The target is ZapA from Eubacteriales, a bacterial cell division protein. Its sequence, which may cover only one domain, is: MPILMPDVFLTNKEIAMENQTKVLIGGQVYTLNGNESEEYMQRVALYLNKKMDELKSGADLKRMNSKMQSILLAINIVDDLFKERKNVEEEKKRVLALTNENKRLHREIEKTKQELEEYLKVLNAE

The starting design is a 64-residue minibinder: SANITVEGGDPIALLLGLVQIVAKAIDEMTDETERAIRRLLKQNDISDEETDMIVDMFRRIAEQ

Structure prediction before any mutation:
Amino acid sequence: MPILMPDVFLTNKEIAMENQTKVLIGGQVYTLNGNESEEYMQRVALYLNKKMDELKSGADLKRMNSKMQSILLAINIVDDLFKERKNVEEEKKRVLALTNENKRLHREIEKTKQELEEYLKVLNAE
Amino acid sequence: SANITVEGGDPIALLLGLVQIVAKAIDEMTDETERAIRRLLKQNDISDEETDMIVDMFRRIAEQ
Repeated sequence: MPILMPDVFLTNKEIAMENQTKVLIGGQVYTLNGNESEEYMQRVALYLNKKMDELKSGADLKRMNSKMQSILLAINIVDDLFKERKNVEEEKKRVLALTNENKRLHREIEKTKQELEEYLKVLNAE
Repeated sequence: SANITVEGGDPIALLLGLVQIVAKAIDEMTDETERAIRRLLKQNDISDEETDMIVDMFRRIAEQ
């Protein structure tokens, strides 16, 4: 969807709608606004409910007001995001290392084939 | 990443706002990012002392 200039946006107000999806978060209904599909919005809500359930077992969360609970939850989500990013980077390094080893082994196989062919040529000339 | 806003829920809107701000700064924690976090926390009546602690937590996470 193209981004419209302010004047064009005003002229096309009926077109500039974001998707609105009603979701259940923490037992309450919220309307999520965004440019993503309903299926994506439901997955966001599912993830949030999962994280809230994981944190509800902590006694510290229950002693906090709802704003501090949201802040603690945000910190945990961002920490999970950075940990997952680290895991992805580690996997990328592993894939690169395996790719390089595969290339090295292929070069070694070709070198061995060439040495064998040269050896066989010497034997046949004799 | 989508920009998602929440209608009618201050605690969930705070949650989503913080995550979106810090996720955008995943490689570049800037003064603008910190100011956005501080502004959001002030709008939600979080004390300056608590805000300093929270910003420090996000900064440490982002600088790993």

The site has two parts. One is a helical face of the target running from S66 to R85, with I71, A74, I75, V78 and F82 along it. The other is a strand region around target Y30 to N33, near the helix bearing Y40 and L48. The binder meets them with a short strand and three helices.

Every structure and every statement about binding here comes from computation rather than experiment. Each mutant is compared with the parent, the best design so far, and its replacements are carried forward only if it is predicted to be better.

After I4→H, the binder is predicted to match the parent in affinity. The isoleucine, in the binder's opening loop, lies against target L32 and Y40, whereas the more polar histidine only grazes target T31. The backbone hydrogen bond from binder T5 to target N33 also goes. New contacts may compensate: binder D10 hydrogen-bonds to target Y30, and binder I12 reaches target M52.

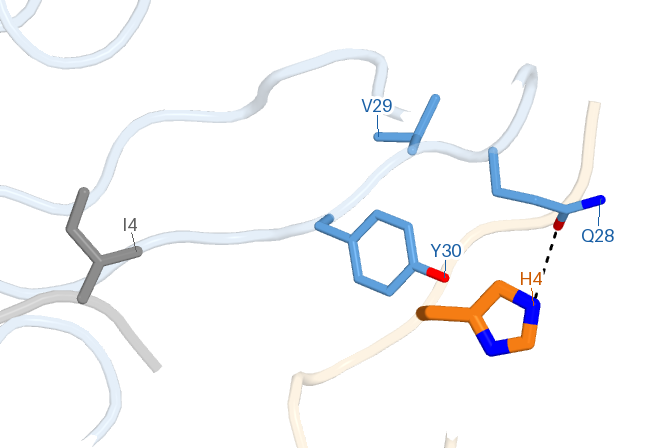
I4→H near target Q28, V29 and Y30, with the old binder laid onto the new pose; the old side chain is gray, the new one orange and the target's residues blue. Each close-up shows one of several predicted models, with close polar atoms joined by dashes; the text follows the consensus of the predictions, so the two can differ.

If E7→K/V22→I/I61→F is tested, it is expected to fall behind the parent. On the strand, lysine gives up the glutamate's faint contact with target T31 and N33, and the T5 backbone bond is lost. In helix 1, I22 meets target V78 as the valine did. In helix 3, F61 adds target I75 to its neighbors V78, D79 and F82. A weakened strand could explain the loss, but no replacement is isolated.

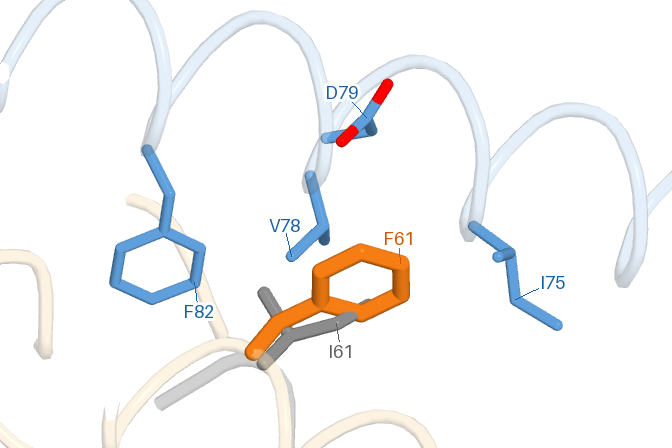
I61→F with target I75, V78, D79 and F82.

Against the parent, L15→I/I26→V/Q64→I likely ties on predicted binding. In helix 1, I15 keeps target L73 and A74 and adds S70. The shorter V26 leaves target L81 and F82 and loses its backbone bond to R85, but the backbones of binder A23 and A25 bond to that arginine instead. Terminal position 64 skims target K86 either way. The loop seems to have more than one way of meeting the target.

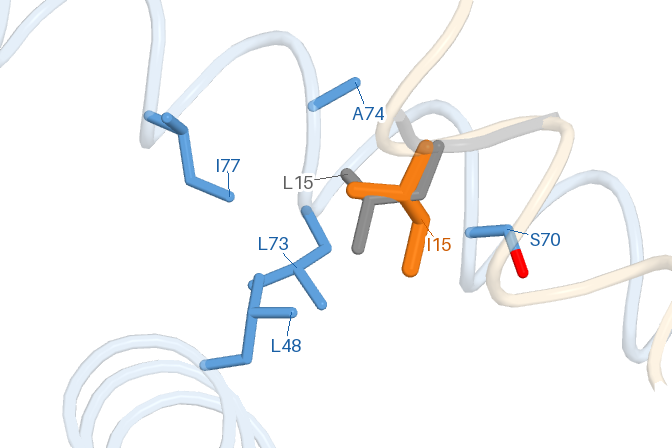
L15→I with target L48, S70, L73, A74 and I77.

Think of F58→I as a predicted downgrade to binding. From helix 3, the phenylalanine covers target A74, I75 and V78; with isoleucine, the binder cannot be placed reliably. A smaller, branched side chain probably fails to fill the space that the flat ring occupies on this nonpolar patch.

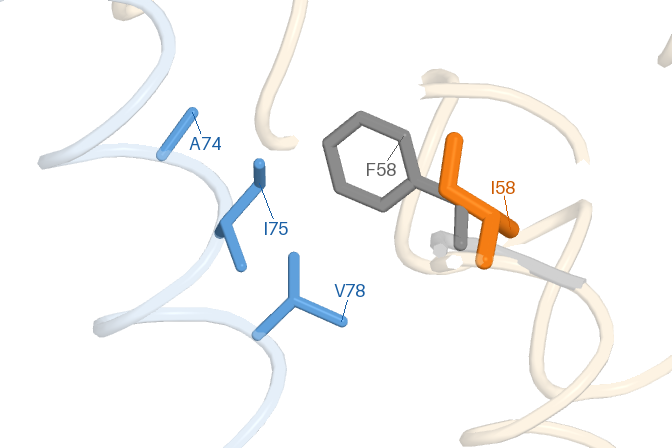
F58→I near target A74, I75 and V78, with the mutant laid onto the parent's pose.

For T5→Y/L15→I/L41→T, the predicted effect on binding is unfavorable, and the binding mode becomes uncertain. In the parent, T5 pairs with target N33, L15 meets target L73 and A74, and L41 in helix 2 touches target I71. Since L15→I has already appeared in a tie, suspicion leans toward the bulky tyrosine or the polar threonine, without settling on either.

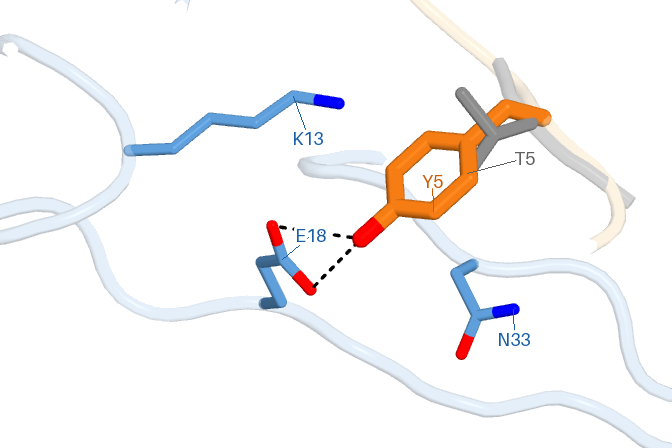
T5→Y with target K13, E18 and N33.

After A23→I, computed affinity stays about the same as the parent's. At the end of helix 1, the alanine hardly reaches target L81, and isoleucine makes a firm nonpolar contact with it. Meanwhile binder N44 loses its close fit against target K67. An added hydrophobic contact need not improve the interface as a whole.

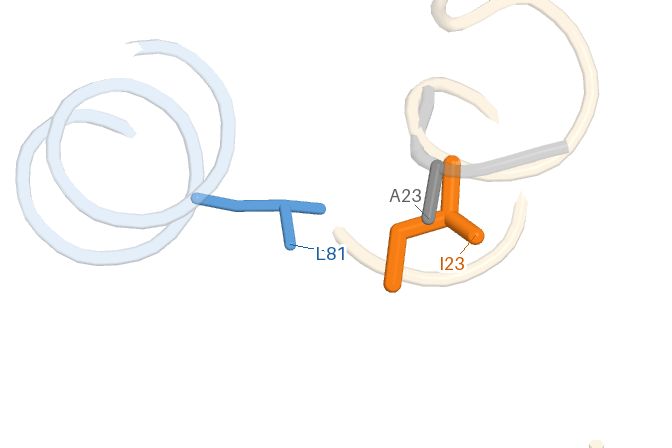
A23→I with target L81.

If A2→Q/E7→G/L18→F is tested, it is predicted to trail the parent, and no dependable complex emerges. The parent's A2 rests against target E36 and Y40, E7 brushes target T31 and N33, and L18 in helix 1 fits against target I71 and A74. Glycine may loosen the strand, or phenylalanine may crowd the helical face; this mutant cannot tell us which.

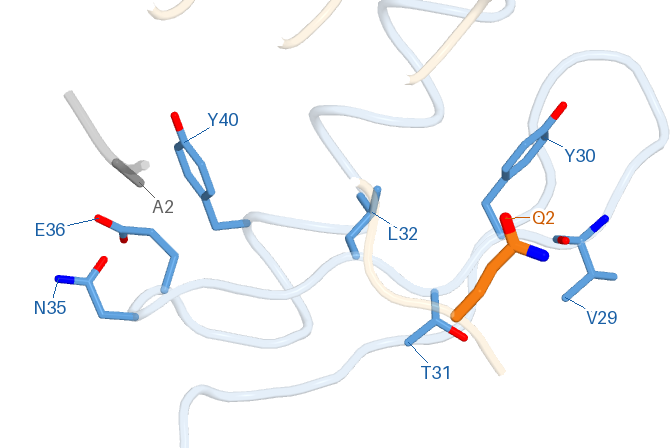
A2→Q near target V29 to L32, N35, E36 and Y40, with the mutant laid onto the parent's pose.

Against the parent, P11→A likely wins on predicted binding, and it becomes the new parent. At the start of helix 1, both residues touch target S66 and make a backbone hydrogen bond to target S70. The visible gain is a turn away, where binder L15 now reaches target L48. Removing the rigid proline ring may let the helix settle more closely.

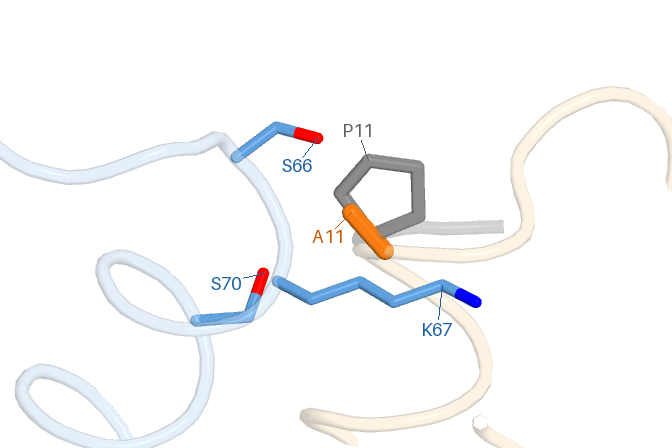
P11→A with target S66, K67 and S70.

Think of L16→K as a large downgrade in predicted binding. This helix 1 leucine has only glancing contact with target L32 and L48, yet with lysine no credible bound arrangement is found. A charge probably sits badly among these nonpolar side chains, or disturbs the binder's own core. A light contact does not make a position free to change.

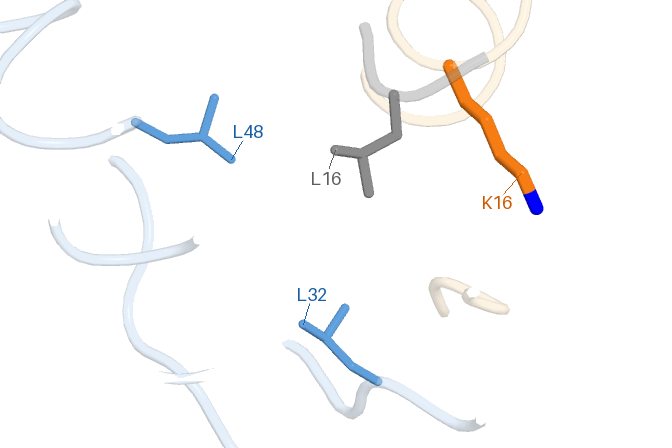
L16→K with target L32 and L48.

For T5→N/L41→M/I54→V, the computed effect on binding is unfavorable. N5 preserves the backbone bond to target N33, while M41 and, in helix 3, V54 still touch target I71. Binder I46 even gains target K67. The contacts do not explain the loss.

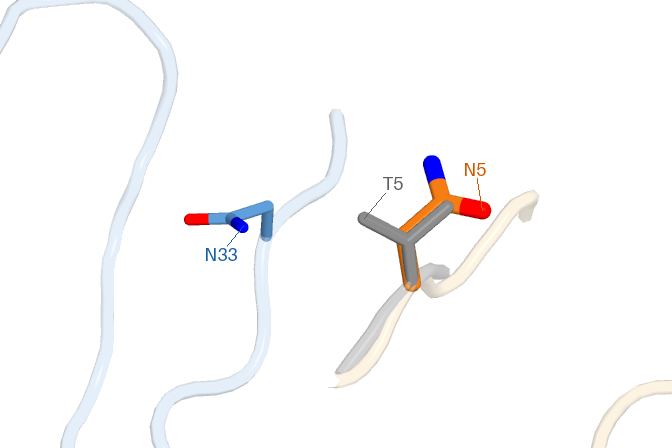
T5→N with target N33.

After N3→S/T5→N/V19→F, the binder shows a steep predicted loss in affinity, and its position on the target is unresolved. The parent's N3 lightly touches target N33 to N35, T5 pairs with target N33, and V19 in helix 1 sits against target A74 and I77. Asparagine at position 5 kept its pairing in the previous mutant, so crowding by phenylalanine is a plausible, though unproven, cause.

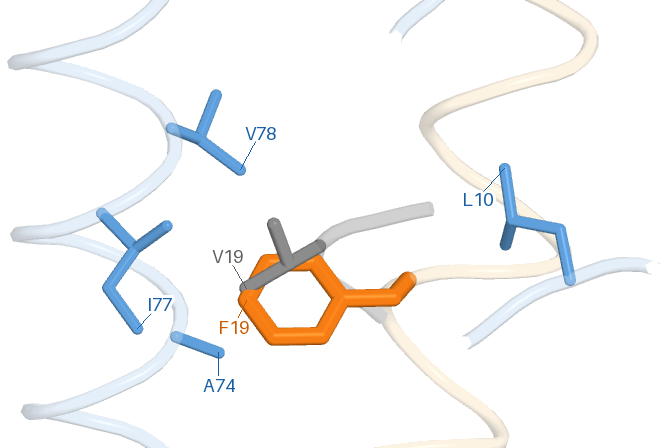
V19→F with target L10, A74, I77 and V78.

If L14→F/T30→S/I54→V is tested, it is expected to finish behind the parent. In helix 1, F14 keeps target K67 and I71 and adds S70, but binder L15 loses target L48. Binder loop position 30 stays clear of the target, and V54 retains target I71. The ring may shift helix 1, although the other replacements could contribute.

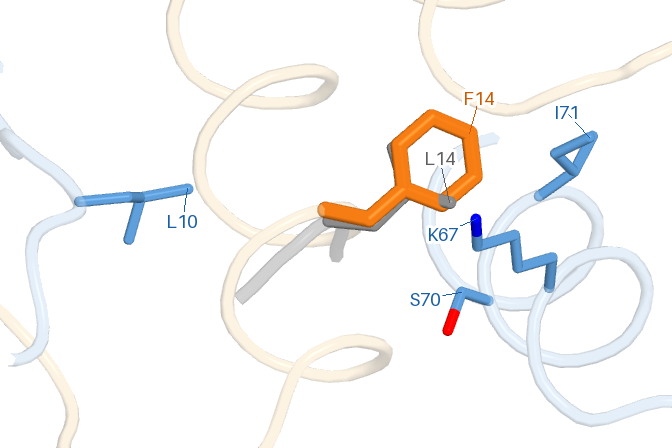
L14→F with target L10, K67, S70 and I71.

Against the parent, M57→A is the likely winner on computed binding, and it is carried forward. The methionine in helix 3 lies on target I75, which alanine scarcely reaches. Less contact does not by itself explain a gain. Perhaps the long, flexible side chain is awkward to accommodate, while alanine favors the helix.

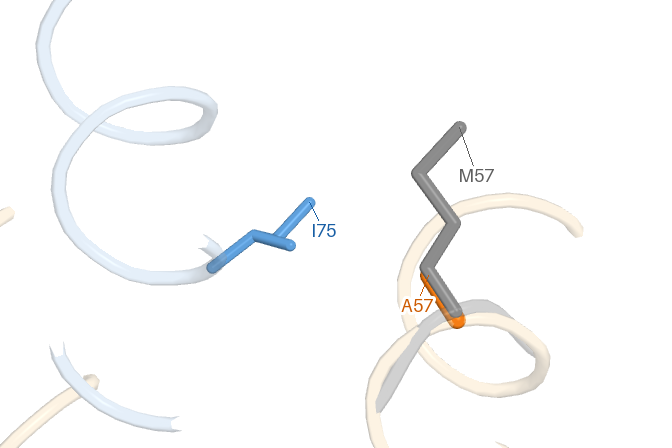
M57→A with target I75.

Think of D31→P/M53→L/A62→V as a predicted upgrade, giving the next parent. Positions 31 and 53, in helices 2 and 3, make no lasting contact with the target before or after. V62 offers target F82 more nonpolar surface than alanine does, although binder V22 loses that ring and binder I61 loses target I75. The gain could come from the valine or from a steadier fold, since proline often suits the start of a helix.

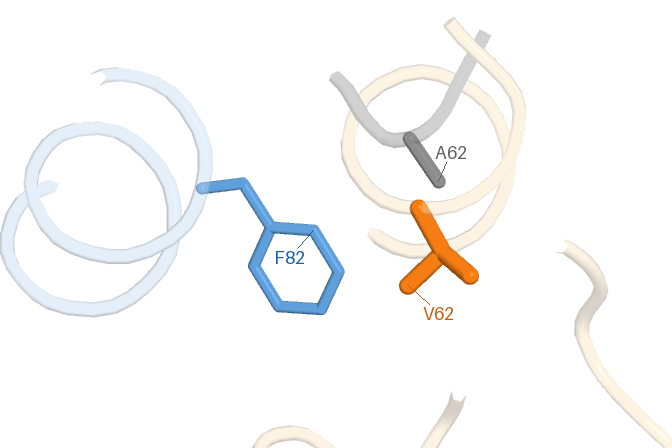
A62→V with target F82.

For L14→Y, the predicted effect on binding is strongly unfavorable. Leucine touches target K67 and I71, but tyrosine keeps only I71, and binder A11 comes away from target S66. Together with the earlier phenylalanine mutant, this suggests that an aromatic ring here hinders the seating of helix 1.

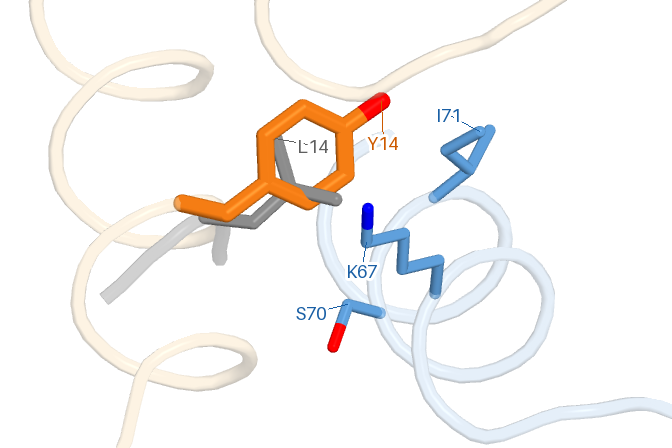
L14→Y with target K67, S70 and I71.

After L41→A, modelled affinity is on a par with the parent's. Alanine no longer reaches target I71, and binder N44 loosens against target K67. Binder L14, L18, I46 and I54 also surround that isoleucine, which may make this contact dispensable. The earlier losses involving position 41 are therefore unlikely to reflect simply a missing leucine.

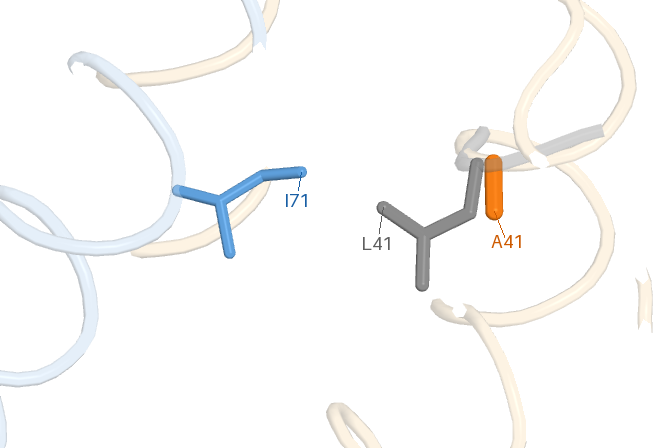
L41→A with target I71.

If I4→L is tested, it is predicted to come out level with the parent. The isoleucine here contacts target L32 and M41; leucine turns to target V44, while binder A2 gains target Y40. As with histidine, this end of the binder appears able to trade one set of contacts for another.

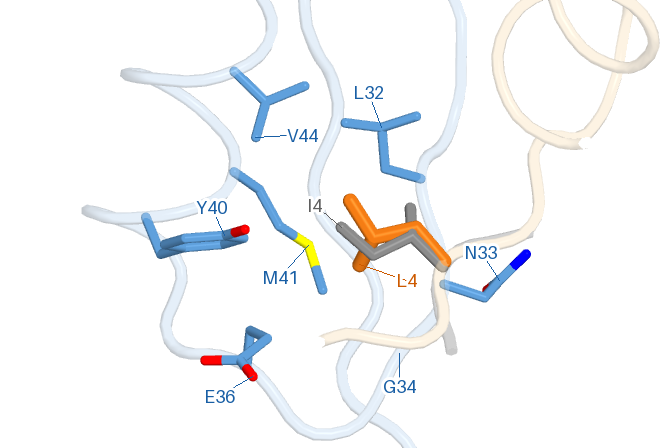
I4→L with target L32, N33, G34, E36, Y40, M41 and V44.

Against the parent, A11→P/M29→S/V62→A likely loses heavily on predicted binding. It undoes two inherited replacements, yet P11 still meets target S66 and S70, and A62 still touches target F82. Binder loop position 29 remains off the interface. The strand changes more: binder V6 loses target L32, and binder E7 loses its hydrogen bonds to target T31 and N33. A new salt bridge from binder D27 to target R85 does not make up the difference. The result fits the earlier preference for A11, without isolating it.

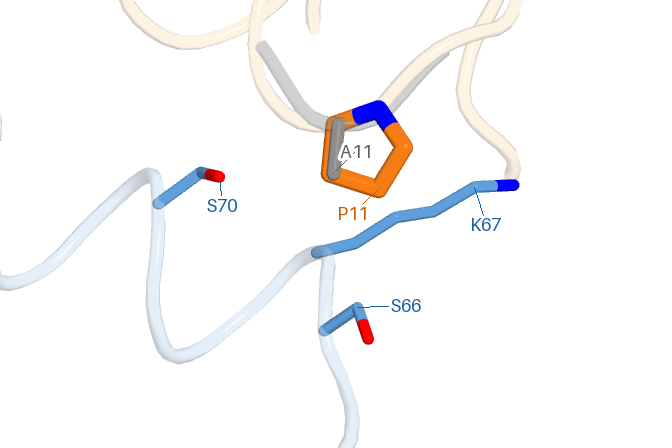
A11→P with target S66, K67 and S70.

Think of I54→A as neutral for predicted binding. Alanine nearly loses the isoleucine's contact with target I71, but binder E50 gains target M68, and binder A57 and I61 close on target I75. Helix 3 seems to adjust, which also makes I54→V a less likely cause of the earlier losses.

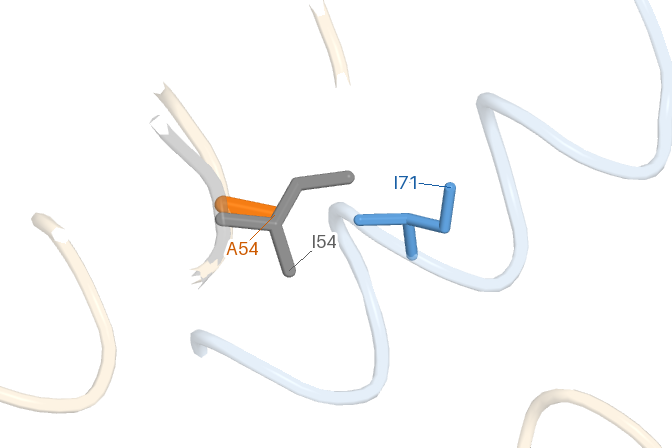
I54→A with target I71.

The best design overall carries P11→A/D31→P/M53→L/M57→A/A62→V. It is predicted to bind far better than the starting design, with a confidently modelled interface. Its sequence is: SANITVEGGDAIALLLGLVQIVAKAIDEMTPETERAIRRLLKQNDISDEETDLIVDAFRRIVEQ

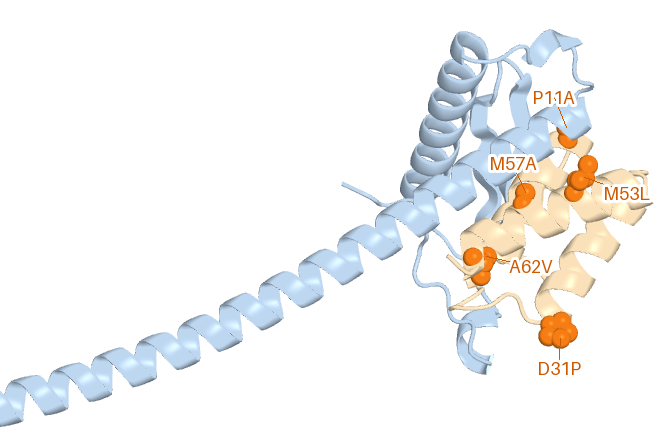
The whole final complex, with the target pale blue, the binder pale orange and the side chains that differ from the start as orange spheres.

The predictions favor a closely fitted nonpolar surface against the target's helical face. Binder L14, L15, L18, V19 and V22 supply moderate aliphatic side chains along target K67 to V78. F58 supplies an aromatic ring over target A74, I75 and V78, with I61 and V62 continuing to target F82. Alanine is favored at binder positions 11 and 57. At one end of the site, binder T5 and E7 pair through their backbones with target N33 and T31, while V6 and I12 cover target Y30. At the other, backbone groups of binder A23 and A25 meet target R85.

Binder positions 4, 23, 41 and 54 tolerate the single replacements tried. The predictions argue against an aromatic ring at position 14, lysine at 16, isoleucine at 58 and a return to proline at 11. Phenylalanine at 18, 19 or 61 is also suspect, though each appears only alongside other replacements.